The binder covers a strand of its target, a DUF952 domain-containing protein from Alphaproteobacteria, together with the helical patch beside it and the start of the target chain.

Target sequence: MITKLIYKIFTHEEWKNFQRKNFFFNSLDAESGFVHLSTKKQVEGTIKKYFFDQSILVLVSFKLADLKKNLKWEISRDGNLFPHFYGTLDIKKVYNFKIIRQSL

Starting binder, a 92-residue miniprotein: MSEEEKKEALKKLLSYLKKNYPLSDINYTEVMFLSETIGGYEAEEFNPDEEKGELTLVFLNEDEGKYIRVILDEEFDIKKFEESPSEEEEEQ

Co-folded model of the target and the binder:
Amino acid sequence: MITKLIYKIFTHEEWKNFQRKNFFFNSLDAESGFVHLSTKKQVEGTIKKYFFDQSILVLVSFKLADLKKNLKWEISRDGNLFPHFYGTLDIKKVYNFKIIRQSL
Amino acid sequence: MSEEEKKEALKKLLSYLKKNYPLSDINYTEVMFLSETIGGYEAEEFNPDEEKGELTLVFLNEDEGKYIRVILDEEFDIKKFEESPSEEEEEQ
């Protein structure tokens, strides 16, 4: 069976902090209290729309089964359902990652 | 460390991981251990491909523009080992 994955697009600074602290959550968005994730199909569009000005991004996946209990599919600004994770990401649960270098 | 020594060091570490961990437990932490041991290289990619039964690891020495790419099979044996060419090899 093929493992179902869900993705987080990290800025370089966020990735470094995640590696250092072993856990990631967005404490600055305390009112929302969730981490923005993307499906595989949503990754490219999200990068183009929101991350085009970043020279380095890190694309990281997690097993959907590992996050499912705290995952809510909610309508975003563009009217599509996006996965929001109400919890803390754990570096030990990283399934794959790839550094993406962009020409600005 | 010579290019051959880097290759042998990486092979030994991969064998160590295979012997001591279930393959399903080899993840980010183990990849970072590999990069710290090679010296000068940082992990760029850790990418399992279940359809091919392969695992791709990429390490980059950004200061020197050199890379090591390893493709492992489902038994964690090296299927392919690629590295940036040396200046000597490029001249020939």

The target strand runs through Y95, N96, F97, K98, I99 and R101, and the binder's first strand pairs with it through backbone hydrogen bonds. Y28, in the binder's second helix, lies against target W15, Q19, I91, V94 and F97, while binder loop residues E50 and E51 reach target T3 and I2.

All structures and binding outcomes here are computational estimates, and none has been measured. Each trial puts mutations into the incumbent, the best design so far, and is compared with it.

## Trial 1: M32L, E45R, F46E and E50Q

Here M32L, E45R, F46E and E50Q are together predicted to lower binding. The variant has no reliable modelled pose, so we can only ask what is disturbed. In the incumbent, helix residue M32 grazes target Q19, strand residues E45 and F46 lie against target K98 and the Y95/F97 pair respectively, and loop residue E50 hydrogen bonds to target T3 and Y95. Putting arginine beside a lysine may be costly, but no mutation can be singled out.

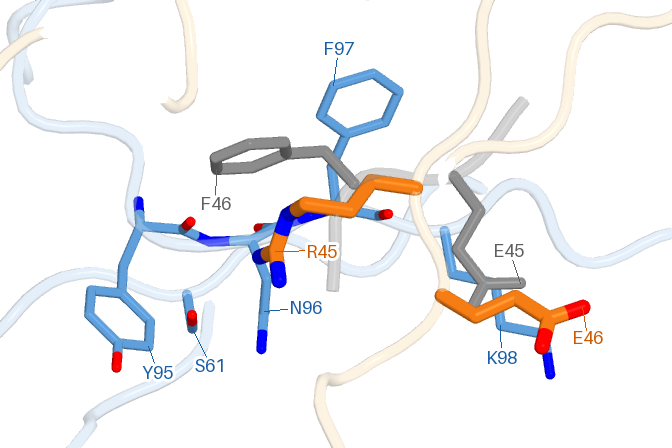
F46E and E45R near target Y95, N96, F97 and K98, with the variant laid onto the earlier pose; old side chains are gray, new ones orange and target residues blue. In every panel, a dashed line is a polar contact in that particular model; only those that persist from model to model count as bonds in the text.

## Trial 2: A43K

With A43K installed, the design is predicted to be an inferior binder. A43, on the pairing strand, rests its methyl group against target F97, and the lysine variant cannot be placed with confidence. A long, charged side chain plausibly fits poorly so close to the aromatic ring.

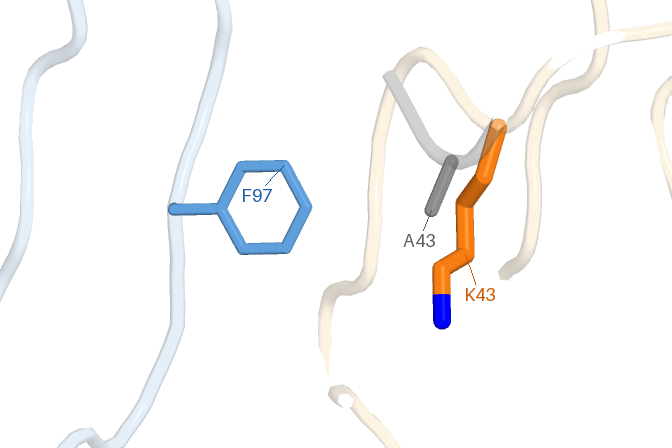
A43K beside target F97.

## Trial 3: E45A

The mutant is E45A, and its predicted target binding is diminished. Binder E45 lies alongside target K98, and with alanine there no dependable pose emerges. Although the pair forms no steady salt bridge, truncation removes both contact surface and a negative charge near the lysine, and either could matter.

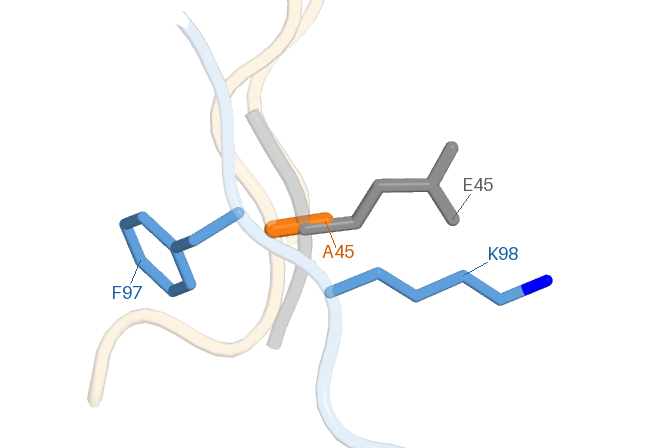
E45A with target F97 and K98.

## Trial 4: M32K, F46V, E51K and L60V

Predicted affinity after M32K, F46V, E51K and L60V stands below the incumbent's. Binder M32 and L60, the latter on the second strand, only brush target Q19 and R101, whereas F46 covers target Y95 and F97 and E51 touches target I2. The new pose is uncertain. Lost aromatic surface and added positive charge are both possible causes, and this trial cannot separate them.

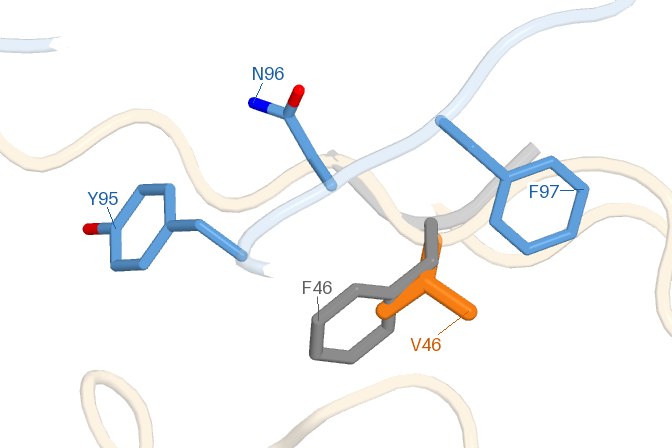
F46V with target Y95, N96 and F97.

## Trial 5: E50H

Here E50H is expected to weaken binding. From its loop, binder E50 hydrogen bonds to the backbone and side chain of target T3, and to target Y95. The histidine variant finds no convincing pose. A carboxylate can accept hydrogen bonds from several directions, an arrangement that a rigid, mostly neutral imidazole probably cannot reproduce. The starting design remains the incumbent.

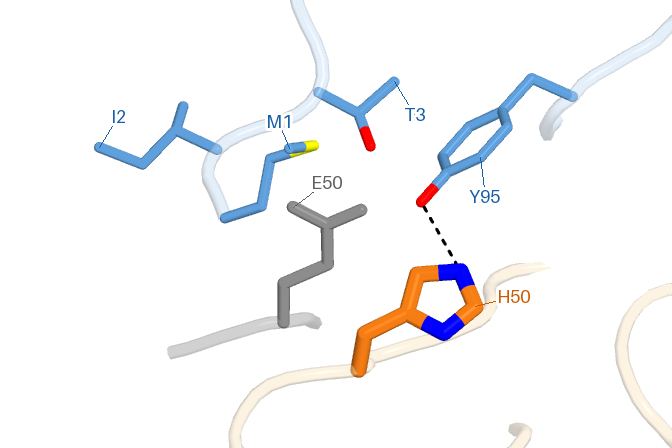
E50H with target M1, I2, T3 and Y95.

## Trial 6: F46K

With F46K installed, the design is predicted to be a far superior binder. F46 lies against target Y95 and F97 and shares a backbone hydrogen bond with F97. Lysine keeps that bond and the contact with F97, and adds hydrogen bonds to the backbone of target V94 and Y95. Elsewhere, binder N27 comes to rest against target K92.

Lysine seems to do two jobs: its hydrocarbon stem lies along the aromatic ring, while its amino group donates to backbone carbonyls, which phenylalanine's side chain cannot do. F46K is carried forward.

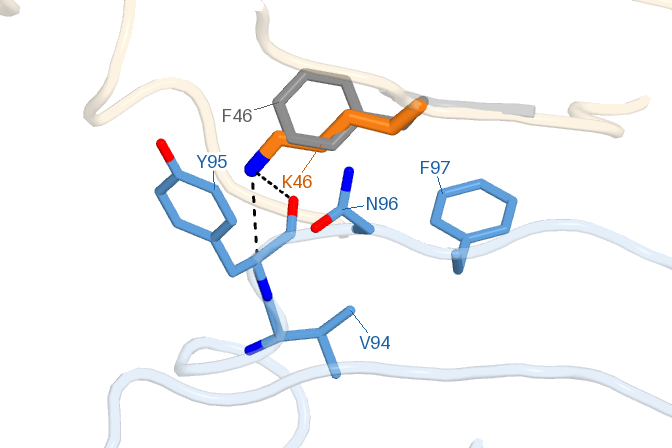
F46K with target V94, Y95, N96 and F97.

## Trial 7: N27E

The mutant is N27E, and its predicted target binding is essentially preserved. At this loop position, glutamate leans on target K92 much as asparagine does, without forming a salt bridge to it. Binder S24 gains contact with target Y95, and binder D25 forms a salt bridge with target K63, yet these bring no clear benefit. The incumbent keeps N27.

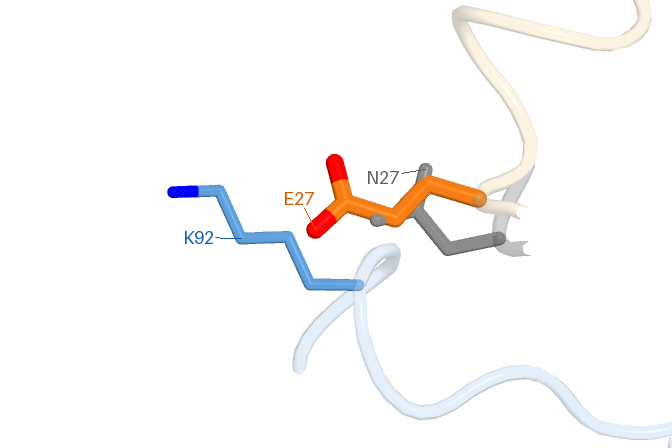
N27E beside target K92.

## Trial 8: P48F

Predicted affinity after P48F stands above the incumbent's. P48, on the pairing strand, touches target Y95 and N96. F48 instead hydrogen bonds to N96 through its own backbone, and binder N47 also settles against N96. Proline has no backbone NH, so the gain may owe more to freeing that donor than to adding a ring.

There are costs: binder N27 leaves target K92, K46 loses its bond to target V94, and E50 loses its bond to target Y95. P48F nonetheless joins F46K in the incumbent.

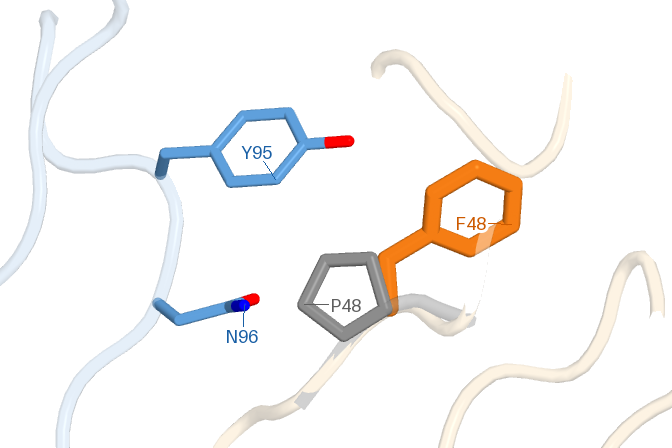
P48F with target Y95 and N96.

## Trial 9: T29L

Here T29L keeps predicted binding about steady. T29, in the second helix, has no lasting contact with the target, whereas leucine reaches target K92. Touching a flexible lysine apparently adds little by itself, and the mutation is not retained.

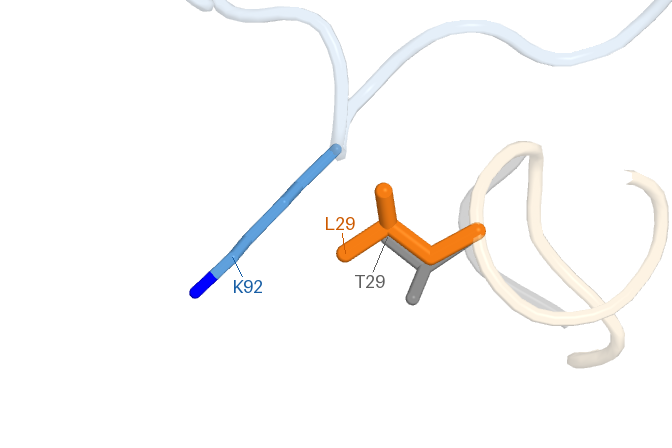
T29L beside target K92.

## Trial 10: P22S

With P22S installed, the design is predicted to be a roughly equivalent binder. Neither proline nor serine at this loop position engages the target consistently, which fits the neutral result. The incumbent is unchanged.

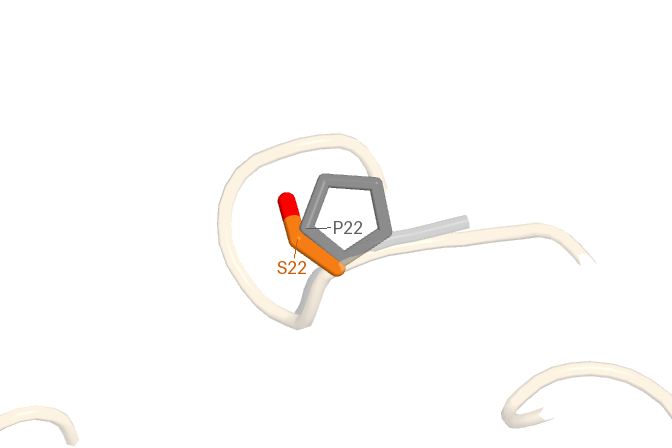
P22S, with no target residue close enough to be drawn.

## Trial 11: Y28M, T29L, D63K and E75N

The mutant combines Y28M, T29L, D63K and E75N, and its predicted target binding is enhanced. In the incumbent, Y28 touches target W15 and I91 and hydrogen bonds to target Q19. Methionine gives up that bond but extends its contacts to target V94 and F97, while L29 meets target I91 and K92. Binder N27 returns to target K92 and M32 lies against target Q19, although K46 loses its nonpolar contact with target Y95.

Flexible methionine may suit this hydrophobic patch, perhaps helped by the neighbouring leucine. Binder loop positions 63 and 75 have no steady target contact before or after. Since T29L alone is neutral and the others are not tested singly, the credit belongs to the set, and all four are carried forward.

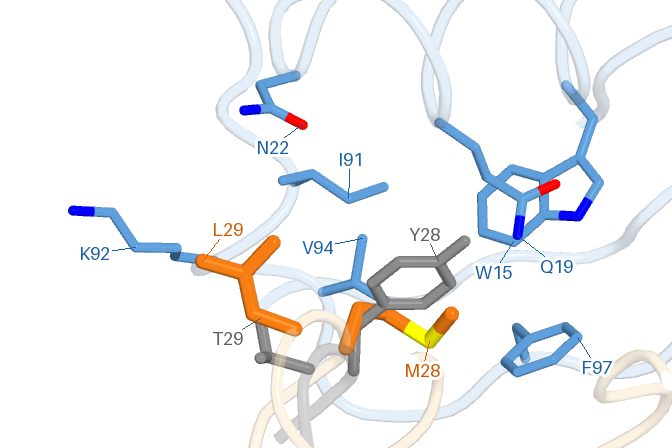
Y28M and T29L with target W15, Q19, N22, I91, K92, V94 and F97.

## Trial 12: A43M, K46Y, F48V and E50M

Predicted affinity after A43M, K46Y, F48V and E50M stands far below the incumbent's. Much of the interface survives: M43 still touches target F97, Y46 keeps both its contact and its backbone bond with F97, and V48 keeps the bond to target N96 while touching Y95. However, Y46 lacks lysine's bond to the target Y95 backbone, and M50 merely grazes target T3 and Y95, without glutamate's bonds to T3.

Binder M32 gains contact with target F97, but N27 and M28 part from target K92 and W15 respectively. The lost side-chain hydrogen bonds are a likely cause, though the mutations are confounded.

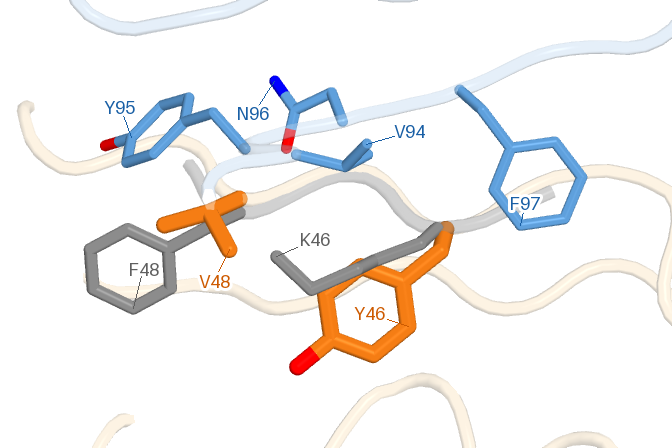
K46Y and F48V with target V94, Y95, N96 and F97.

## Trial 13: E50H

Here E50H, now in the current incumbent, is predicted to lower binding sharply. This time the variant has a pose to inspect. Glutamate's hydrogen bonds to target T3 disappear, and histidine only skims target M1, T3 and Y95. A new contact between binder F48 and target Y95 does not compensate. Together with trial 5, this suggests that the bonds to T3 anchor this end of the interface.

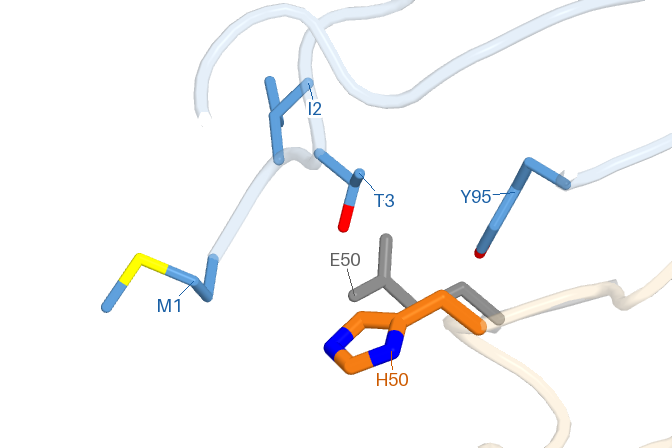
E50H near target M1, I2, T3 and Y95.

## Trial 14: E44L, E45F, K46N and E50S

With E44L, E45F, K46N and E50S installed, the design is predicted to be a far inferior binder. In the incumbent, E44 pairs with target I99 through the backbone, lies against it and forms a salt bridge with target R101. E45 flanks target K98, while K46 and E50 bond to target Y95 and T3 respectively. All these charged side chains go at once, and no trustworthy pose remains, so their individual shares are unknown.

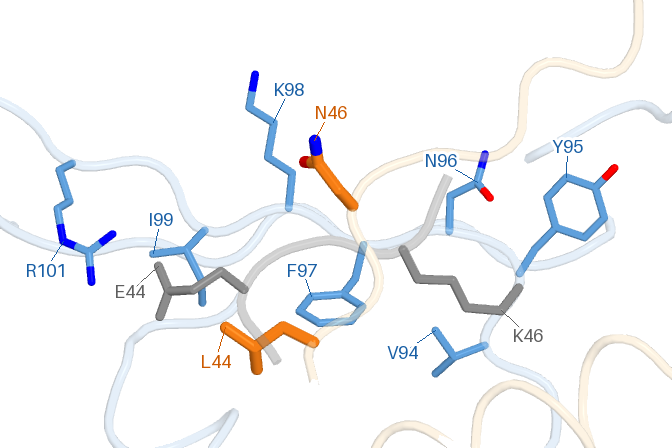
E44L and K46N with target V94 through I99 and R101, the variant laid onto the earlier pose.

## Trial 15: K46L

The mutant is K46L, and its predicted target binding is greatly diminished. Binder K46 lies against target F97 and hydrogen bonds to the target Y95 backbone, and the leucine variant has no well-defined pose. Leucine offers hydrocarbon surface but no side-chain donor, which supports the inference from trial 6 that lysine's polar tip matters.

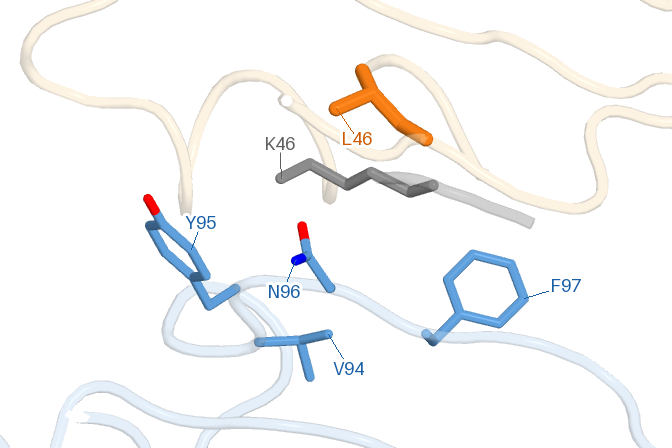
K46L with target V94, Y95, N96 and F97, the variant laid onto the earlier pose.

## Trial 16: N27Q

Predicted affinity after N27Q stands far below the incumbent's. Asparagine touches target K92, while glutamine has no stable target contact. Binder M28, L29 and M32 also lose their contacts with target V94, K92 and Q19 respectively, although binder E62 gains a salt bridge with target R101.

The helix may have shifted, but the contacts do not explain why. Length alone is insufficient, since the similarly sized glutamate is tolerated in the earlier background of trial 7.

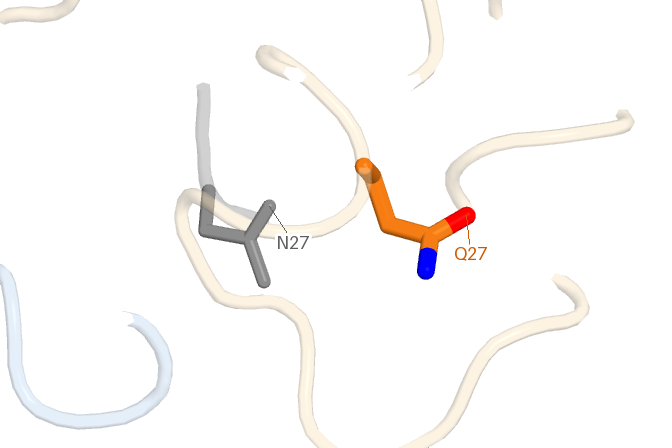
N27Q, with the old binder laid onto the new pose and no target residue close enough to be drawn.

## What the target wants

The best design is the one from trial 11, carrying Y28M, T29L, F46K, P48F, D63K and E75N. Its modelled interface is confident, and its predicted binding is far better than that of the starting design.

Final binder: MSEEEKKEALKKLLSYLKKNYPLSDINMLEVMFLSETIGGYEAEEKNFDEEKGELTLVFLNEKEGKYIRVILDENFDIKKFEESPSEEEEEQ

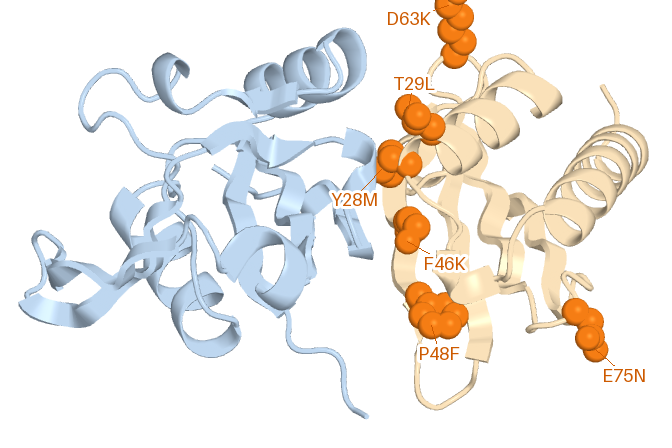
The final complex, with the target pale blue, the binder pale orange and side chains that differ from the start as orange spheres.

The predictions favor a binder strand that pairs with target F97 and I99, with lysine at binder position 46 to lie along F97 and reach the Y95 backbone. They favor alanine over lysine at 43, glutamate at 45 beside target K98, and phenylalanine over proline at 48, probably to let the backbone bond to target N96. Glutamate at 50 holds target T3. Glutamate at 44 complements target R101, though it is never tested alone.

Over target W15, I91, V94 and F97, the predictions favor hydrophobic cover from M28, with L29 alongside, as part of a jointly tested set, and asparagine at 27 next to target K92. They argue against glutamine at 27, histidine at 50, leucine at 46, and wholesale replacement of the charged side chains along the pairing strand.